# Side-chain replacements in a minibinder against a bacterial cupin domain

A surface built from strands and loops, with basic side chains scattered among aliphatic and small polar ones, poses a mixed chemical problem. A binder must cover the nonpolar groups while compensating any polar group that it strips of water. The target here was a bacterial cupin domain-containing protein, and the binder was a 63-residue miniprotein. All structures were generated by a model, and all effects on binding were predicted from them rather than measured.

Target sequence: MEAHTFELKTPYLKKGRSHKILAQTDLMNVAIKYYNEGGENTLHAHPTEDHVFIVLDGEATFYNKEGAATVVRKGQGILIPKKWYYWFQNTGGKPLIILRFGASRERGMIARTGTDGKPLSSRSAENKHVDAVPIEGSYWSL

Starting binder sequence: MSEPERLADQLAQDFLDGKLTAFQVRREVYAATMQDPYGLGPYPARDRLRERLGDDFVMEYFN

Predicted starting complex, target first:
């Protein structure tokens, strides 16, 4: 595997959300994600993968298992250890652009789990399911 | 059929043929999304993999 460069850039969307992988190895990955009002997750944990989120633009509110809120704004980040229950939503009134780092030493179950410890469907009834529709030629970038 | 969907069909077949593990399938999807100029991510390929390999496969490896 050779070193490669990537750009912090992602299309603006008419609807939906996006999840562009910028870099990966066997142990870690980096994604840039676009959130509008759709595509938010429900309370879950990642059994084997630690995450760091960094807000590049807009505002995200993260909620823990007890419902406590932590607001993360542009230039700030949050560490979500594996097995830690959370969800987040865009609360900034404009597109949320968020960088996600994932790291795992384990190759076991990757799927998100609900509070009962069982896997959650990526298309559960709690998630709004909207295909992403990019605005052609329109990109968010630093 | 889109390029991500064509990729998903090939990866699904390679998985069924025993040429790739499920982890390797996810890795190839991720690698291809790094080349996508519109940055839509793994979702189109994942959705096709759900059609080909079932929801349990996607839930375990792409969720």
């Amino acid at each position: 595997m050779e070193a490669h460069t990537f750009e912090l850039k992602t299309p603006y969307l008419k609807k939906g959300r996006s999840h562009k992988i910028l870099a990966q190895t066997d142990l870690m990955n980096v994604a840039i994600k676009y959130y509008n009002e759709g595509g938010e997750n429900t309370l879950h944990a990642h059994p084997t993968e630690d995450h760091v989120f960094i807000v590049l633009d807009g505002e995200a509110t993260f909620y823990n298992k007890e419902g406590a809120a932590t607001v993360v704004r542009k230039g700030q980040g949050i560490l979500i250890p594996k097995k830690w229950y959370y969800w987040f939503q865009n609360t900034g009134g404009k597109p949320l652009i968020i960088l996600r780092f994932g790291a795992s030493r384990e190759r076991g179950m990757i799927a998100r789990t609900g509070t009962d410890g069982k896997p959650l469907s990526s298309r559960s009834a709690e998630n709004k399911h909207v295909d992403a529709v990019p605005i052609e030629g329109s990109y968010w970038s630093l | 059929m889109s390029e991500p969907e064509r990729l998903a069909d090939q990866l699904a077949q390679d998985f069924l043929d025993g040429k790739l593990t499920a982890f390797q399938v996810r890795r190839e999807v991720y690698a291809a999304t790094m080349q996508d100029p519109y940055g839509l991510g793994p979702y189109p390929a994942r959705d096709r993999l759900r059609e080909r390999l079932g929801d349990d496969f996607v839930m375990e490896y792409f969720n």

Each variant was made from, and compared with, the best design so far, termed the reference. The first reference was the starting binder, which the model could not place reliably on the target.

## Arg26→Glu/Leu40→Met/Asp55→Lys

Per the model, Arg26→Glu/Leu40→Met/Asp55→Lys probably lowered affinity. The variant reversed charges in helices 2 and 4 and changed a hydrophobic loop residue. Its placement remained uncertain, so no contact could explain the decline.

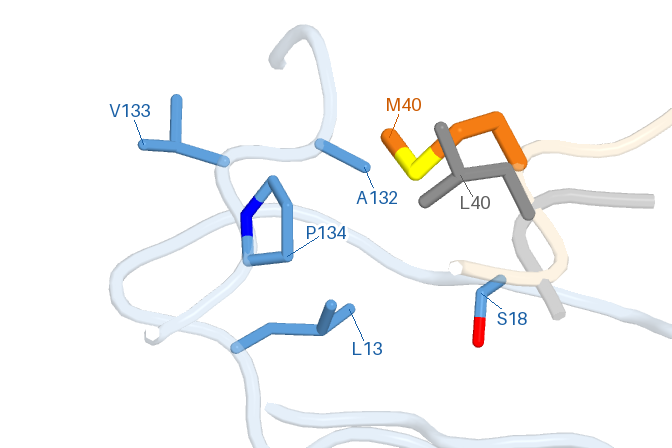
Binder Leu40→Met near target Leu13, Ser18 and Pro134, with the old side chain gray, the new one orange and target residues blue. In every panel, a dashed line is a polar contact in that particular model; only those that persist from model to model count as bonds in the text.

## Tyr30→Val

With Tyr30→Val in the binder, affinity was expected to fall. Helix 2 exchanged a broad aromatic ring for a small β-branched side chain. Reduced packing surface or helix stability might have been responsible, but no reliable complex was available to show this.

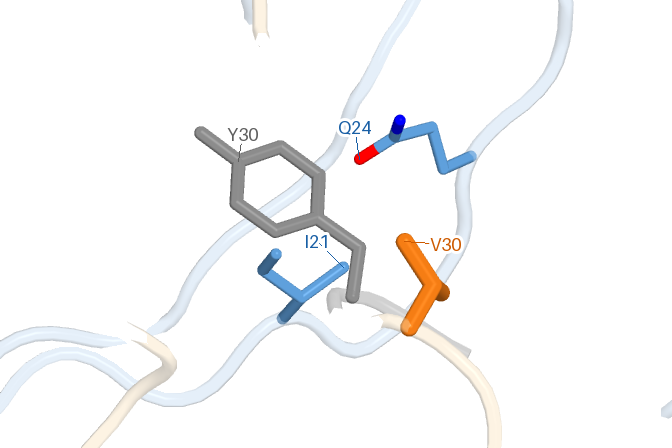
Binder Tyr30→Val with target Ile21 and Gln24.

## Arg46→His

Grafting Arg46→His onto the reference left its predicted grip about the same. The shorter, largely neutral histidine in helix 3 made no persistent contact with the target, and the replacement was not retained.

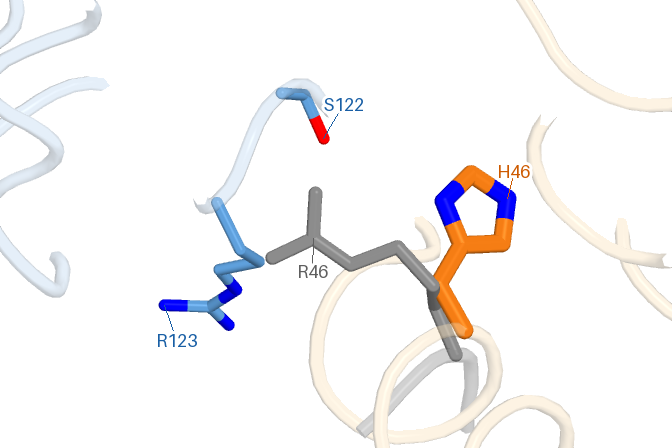
Binder Arg46→His with target Ser122 and Arg123.

## Leu40→Gln

Leu40→Gln weakened predicted binding. An amide in place of this loop leucine may have removed useful hydrophobic surface, although the binding mode was unresolved both before and after.

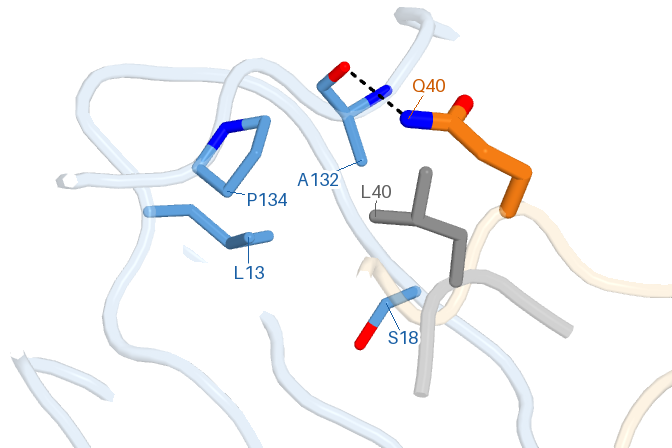
Binder Leu40→Gln with target Leu13, Ser18, Ala132 and Pro134.

## Tyr38→Gln/Pro42→Tyr/Met59→Gln

In the model, Tyr38→Gln/Pro42→Tyr/Met59→Gln probably raised affinity, and the variant became the reference. A defined binding mode emerged. Binder Gln38, in a loop, lay against target Pro11, and binder Tyr42, in helix 3, against target His19. Gln59 in helix 4 only grazed target His44, His46, Leu120 and Ser121. An aromatic ring is a plausible partner for histidine, but the individual contributions were not separated.

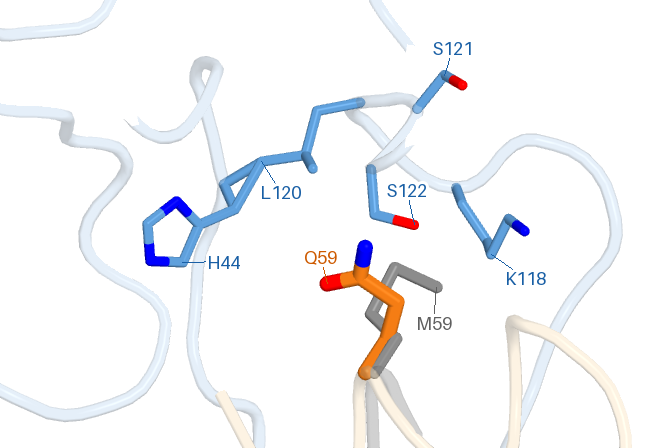
Binder Met59→Gln, with the old binder superimposed on the new pose, near target His44, Leu120 and Ser121.

## Thr33→Ser/Pro37→Thr

Once the binder carried Thr33→Ser/Pro37→Thr, its predicted affinity rose sharply, and both replacements were kept. Thr33 in helix 2 had rested against target Lys20 and Ile21. Ser33 still touched Ile21, but also hydrogen-bonded to its backbone and, through its own backbone, to Lys20. In the loop, Pro37 had brushed target Lys20, whereas Thr37 had no lasting contact.

Elsewhere, binder Met34 gained a backbone hydrogen bond to target Lys20, binder Tyr42 reached target Ile21, and binder Arg26 bonded to the backbone of target Gly108. A smaller side chain and a freer loop may together have seated the helix better against the strand.

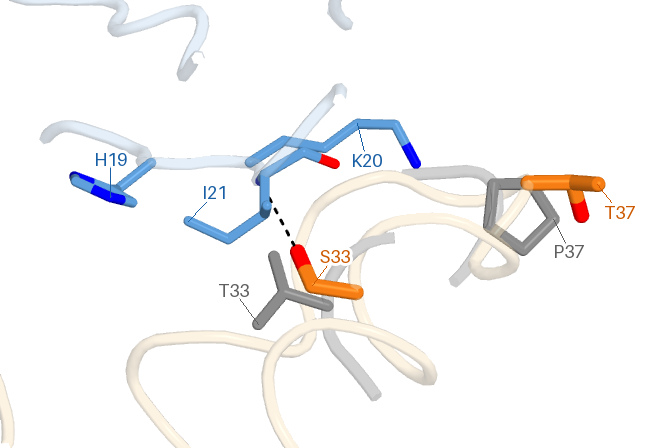
Binder Thr33→Ser/Pro37→Thr with target His19, Lys20 and Ile21.

## Phe23→Arg

Adding Phe23→Arg left the modelled grip essentially unchanged, and it was not adopted. Phe23 in helix 2 had lain against target Asp26 and Arg107. The arginine kept contact with Arg107 and hydrogen-bonded to its backbone, but binder Arg26 lost its bond to target Gly108, perhaps offsetting the gain.

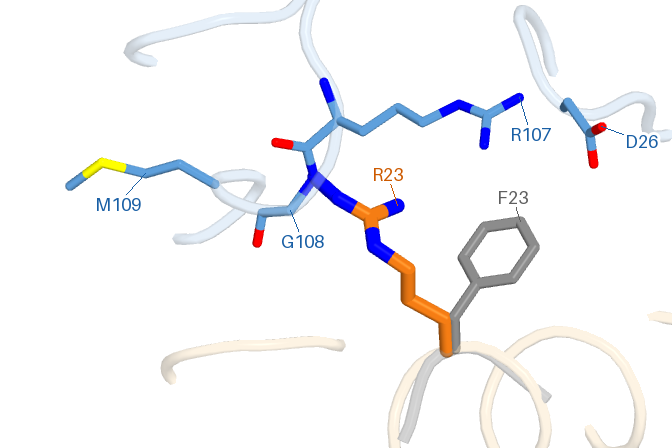
Binder Phe23→Arg with target Asp26 and Arg107.

## Tyr42→Ile/Gln59→Met

Tyr42→Ile/Gln59→Met greatly weakened computed binding. Both new residues kept their target neighbours, His19 and Ile21 for position 42 and Pro119 to Ser121 for position 59, and added backbone hydrogen bonds, to target His19 and Ala111 respectively. However, binder Arg26 lost its contacts with target Gly108 and Ile110, and binder Met34 its bond to target Lys20. The cost may therefore have arisen in helix 2, away from either replacement.

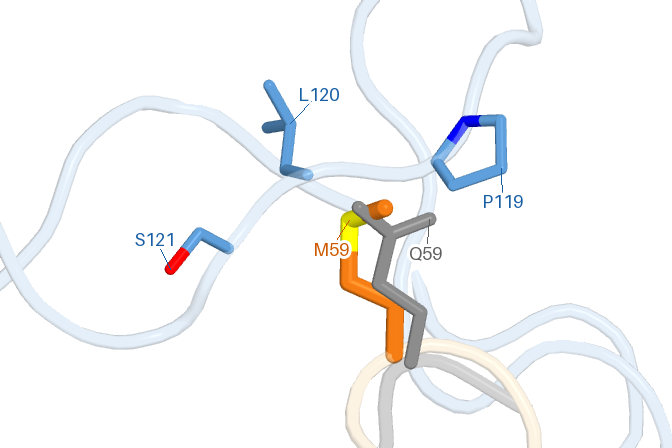
Binder Gln59→Met with target Pro119, Leu120 and Ser121.

## Ser33→Val/Tyr61→Arg

According to the model, Ser33→Val/Tyr61→Arg probably reduced affinity. Valine, which has no hydroxyl, touched target Lys20 and Ile21 without the hydrogen bonds of serine, much as threonine had. In helix 4, Tyr61 had covered target Met109, whereas arginine only skimmed Met109 and Ile110. Binder Met34 and Asp36 also lost their bonds to target Lys20, although binder Thr37 gained one. Either replacement could have caused the decline.

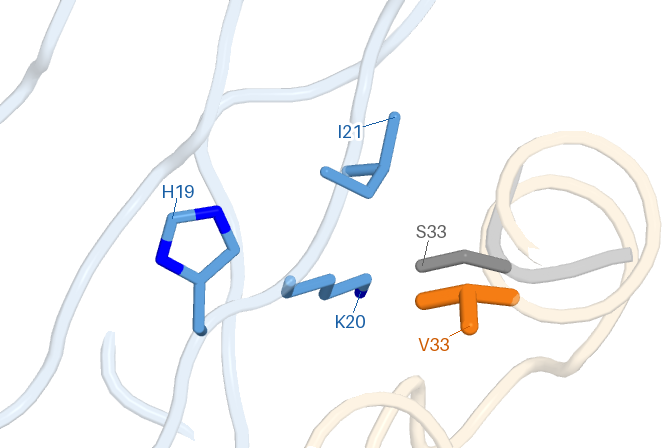
Binder Ser33→Val with target His19, Lys20 and Ile21.

## Tyr42→Ile

With Tyr42→Ile alone, affinity was predicted to fall steeply, so this replacement sufficed for a large loss. Isoleucine again contacted target His19 and Ile21 and formed a backbone hydrogen bond with His19. Binder Met34, however, lost its hold on target Lys20 and Gln24. A flat ring at position 42 may fit this strand in a way that a branched aliphatic group cannot, helping to position helix 2.

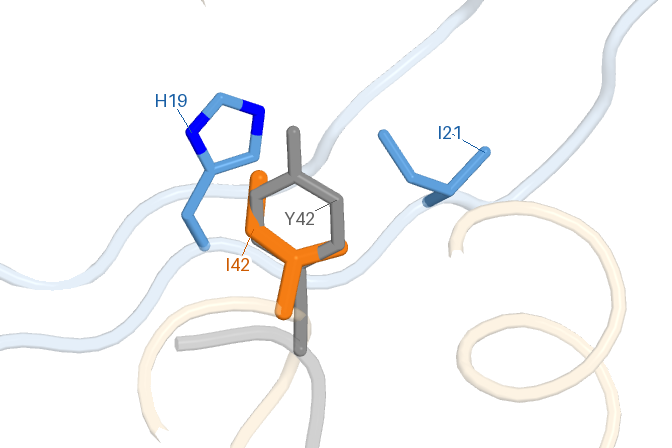
Binder Tyr42→Ile with target His19 and Ile21.

## Val58→Phe

Introducing Val58→Phe did not appreciably alter the predicted grip, and valine was kept. The larger side chain in helix 4 turned a marginal contact with target Ser122 into a fuller one, while binder Arg26 lost touch with target Gly108 and Ile110. A small polar serine probably offered the ring little hydrophobic surface to bury.

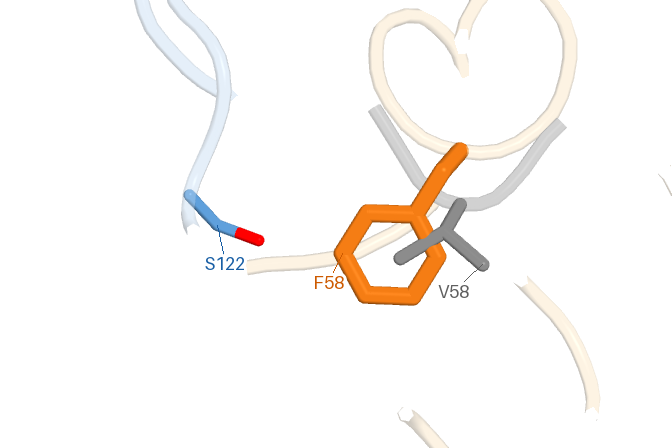
Binder Val58→Phe with target Ser122.

## Ala31→Arg/Met34→Pro/Asn63→Gln

Ala31→Arg/Met34→Pro/Asn63→Gln severely weakened predicted binding, and the binder could no longer be placed reliably. Ala31 had only grazed target Gln24, and the terminal Asn63 had touched target Ile110. Met34 had spanned target Ile21 to Gln24 and bonded through its backbone to Lys20. Proline, which distorts helices and lacks that reach, was the likeliest cause, but was not tested alone.

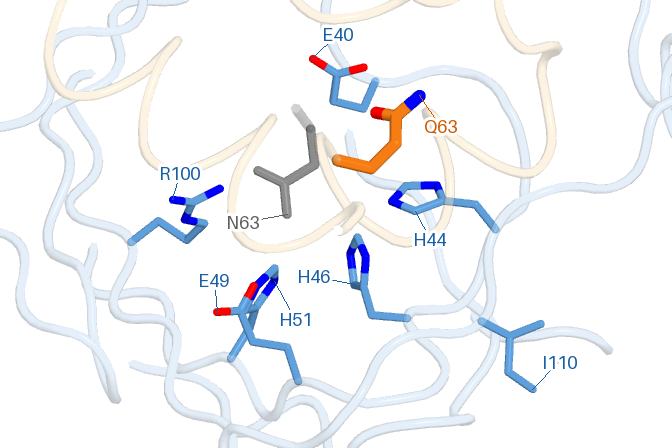
Binder Asn63→Gln with target Glu49, Arg100 and Ile110 among the surrounding residues.

## Phe23→Arg/Gln59→Asp

By the model's estimate, Phe23→Arg/Gln59→Asp probably did not change affinity, and the reference stood. Arg23 again bonded to the backbone of target Arg107. Gln59 had lain along target Pro119 to Ser121, whereas Asp59 hydrogen-bonded to Ser121 and Ser122. Binder Asp55 gave up target Ser121 and formed a salt bridge with target Arg123. The polar contacts thus seemed to be redistributed without net benefit.

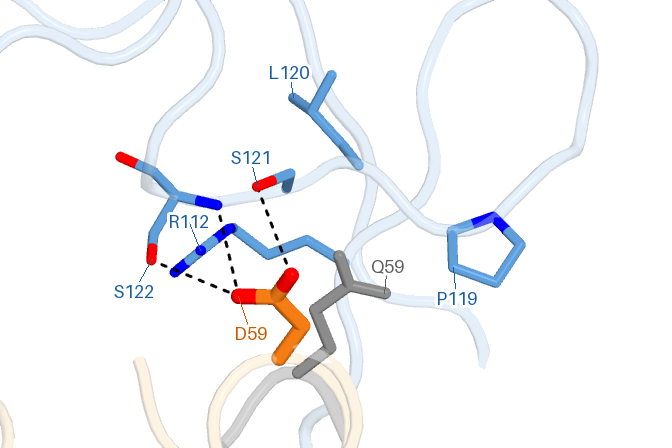
Binder Gln59→Asp with target Arg112 and Pro119 to Ser122.

## Met34→Leu/Asp55→Thr

For a binder bearing Met34→Leu/Asp55→Thr, affinity was expected to drop substantially. Leucine preserved most of the methionine contacts but fell short of target Gln24. In helix 4, threonine lost the aspartate's hydrogen bond to target Ser121 and only brushed Ser122. Both side chains may have lacked the necessary reach, although their effects could not be separated.

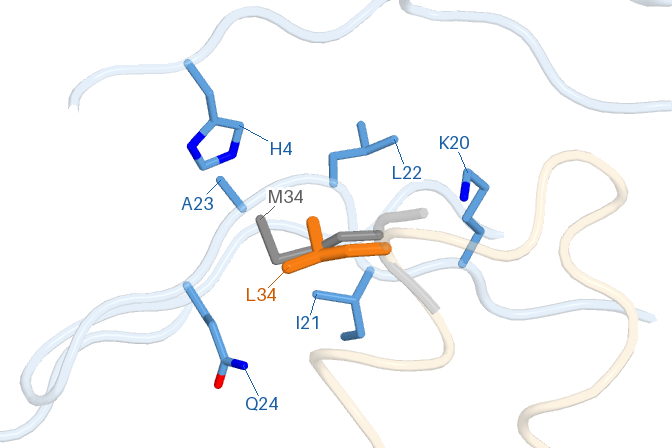
Binder Met34→Leu with target Lys20 to Gln24.

## Ala32→Tyr

Grafting Ala32→Tyr onto the reference improved its predicted grip, and this variant became the new reference. Neither residue at this helix 2 position made a persistent target contact. At a distance, binder Asp55 gained hydrogen bonds to the side chain and backbone of target Ser122, and binder Val58 settled against that serine. The effect was presumably indirect, and the contacts did not reveal its mechanism.

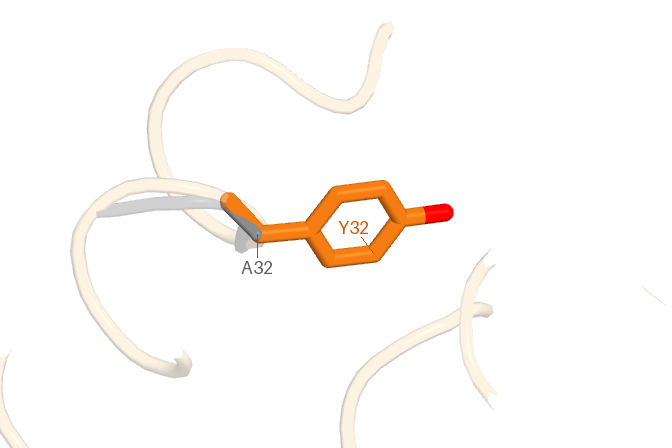
Binder Ala32→Tyr, with no target residue close enough to be drawn.

## Tyr30→Glu/Tyr43→Glu/Asp55→Glu

Tyr30→Glu/Tyr43→Glu/Asp55→Glu markedly weakened modelled binding, and the binder shifted on the target. Glu30 retained target Ile21 and Gln24 but lost Asn29. Glu43 in helix 3 formed a salt bridge with target Arg17, but no longer covered the whole stretch from Arg17 to His19. Glu55 lost the hydrogen bonds to target Ser121 and Ser122 and merely grazed Arg123. Charge pairing apparently could not compensate for the combined loss of aromatic packing and serine contacts.

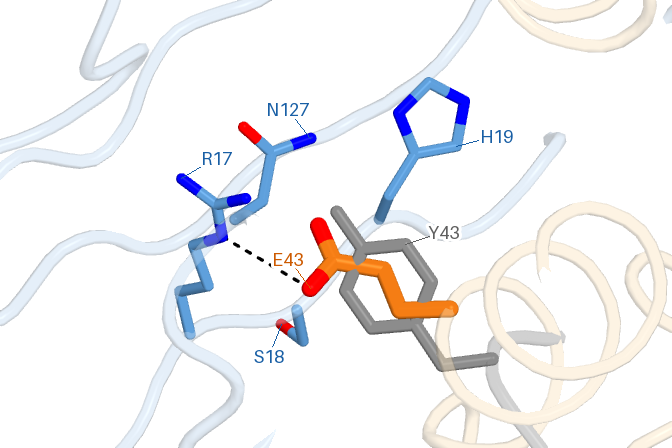
Binder Tyr43→Glu with target Arg17, Ser18, His19 and Asn127.

## Asp36→Glu

Per the model, Asp36→Glu probably caused a large drop in affinity. This loop residue kept its charge and its backbone hydrogen bond to target Lys20, yet the binder moved. Binder Arg26 traded target Gly108 for a salt bridge with target Glu49, and binder Leu40 left target Pro11. The shorter aspartate may have supported the loop conformation, since its direct contact did not explain the difference.

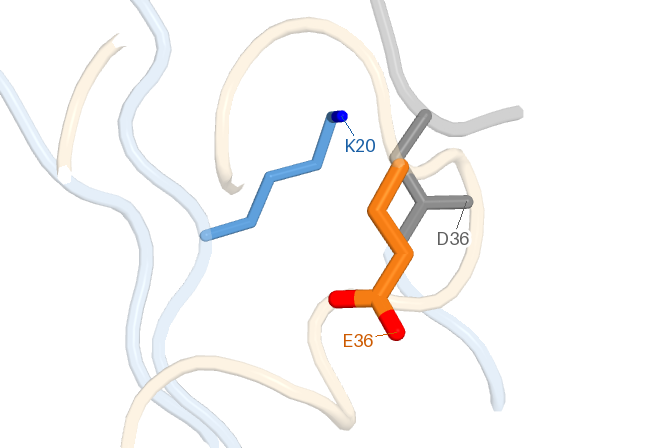
Binder Asp36→Glu with target Lys20.

## Arg26→Asn/Tyr43→Ser

When the binder carried Arg26→Asn/Tyr43→Ser, predicted affinity fell sharply and no dependable binding mode remained. Arg26 had reached the backbone of target Gly108, and Tyr43 had covered target Arg17 to His19. Both new side chains were much shorter and probably could not make those contacts, but neither was examined alone.

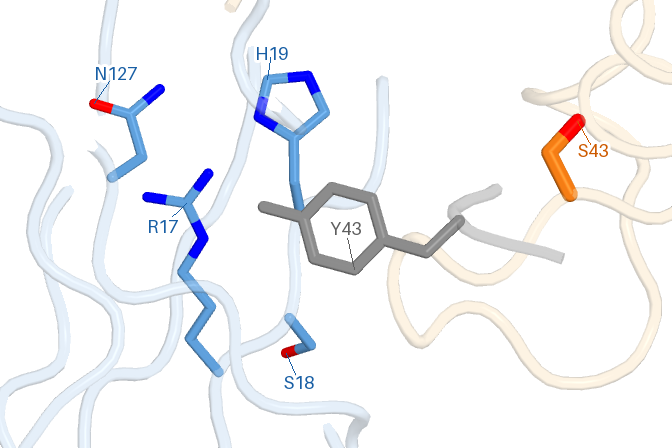
Binder Tyr43→Ser with target Arg17, Ser18, His19 and Asn127.

## Tyr42→Phe/Val58→Glu

Placing Tyr42→Phe/Val58→Glu in the reference left its computed grip about the same, and the pair was not adopted. Phenylalanine preserved the packing against target His19 and Ile21, suggesting that the ring mattered more than the hydroxyl. Glu58 replaced simple contact with target Ser122 by a hydrogen bond and added a salt bridge to target Arg112. These gains may have been offset as binder Asp55 lost its bond to target Ser121 and binder Arg26 its bond to target Gly108.

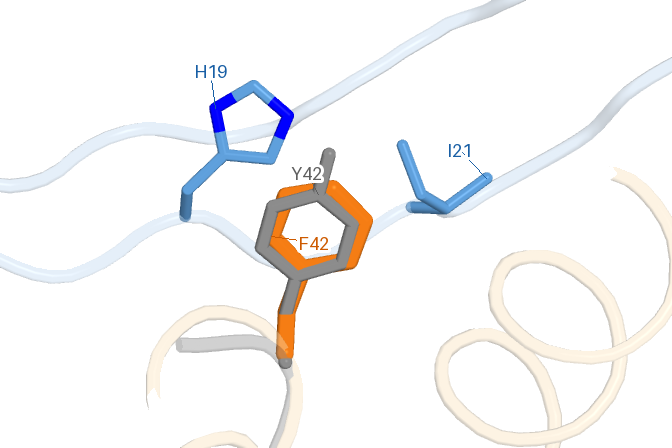
Binder Tyr42→Phe with target His19 and Ile21.

## The resulting design and the requirements of the site

The best design carried Ala32→Tyr/Thr33→Ser/Pro37→Thr/Tyr38→Gln/Pro42→Tyr/Met59→Gln. It was predicted to bind far better than the starting binder, with a confidently modelled interface.

Final binder sequence: MSEPERLADQLAQDFLDGKLTAFQVRREVYAYSMQDTQGLGYYPARDRLRERLGDDFVQEYFN

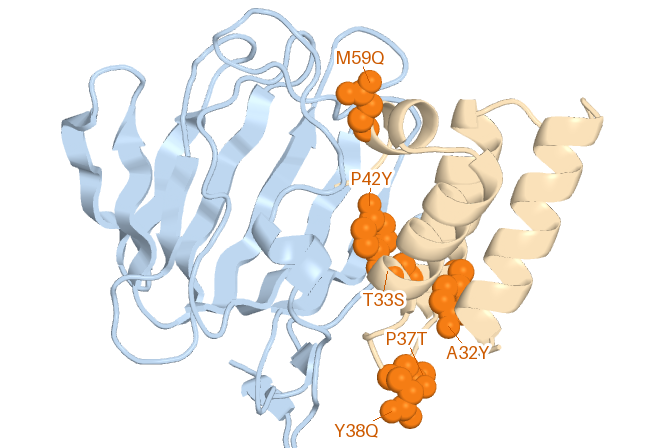
The final complex, with the target pale blue, the binder pale orange and side chains that differ from the start shown as orange spheres.

The predictions favored close coverage of the target strand from Arg17 to Gln24. On the binder, this meant an aromatic ring at position 42 against target His19 and Ile21, flanked by Tyr30 and Tyr43. It also meant a small hydroxyl side chain at 33, a long, flexible hydrophobic one at 34 and aspartate at 36, all three using their backbones to hydrogen-bond to target Lys20. Binder Leu40 supplied nonpolar contact with target Pro11 and Pro134.

On the target loops, the favored arrangement paired binder Arg26 with the Gly108 backbone, binder Tyr61 with Met109, and a short carboxylate at binder position 55 with Ser121 and Ser122. Tyrosine at binder position 32 helped without a steady contact, whereas positions 23, 58 and 59 tolerated some quite different side chains. Evidence for positions 26, 33, 34, 43, 55 and 61 came only from combined replacements and was correspondingly less certain.

The predictions most directly disfavored Tyr42→Ile, Asp36→Glu, Tyr30→Val and Leu40→Gln, and argued against proline within helix 2. No variant that gained a salt bridge improved predicted binding, so preserving the fit along the strand appeared more valuable than adding charge pairs.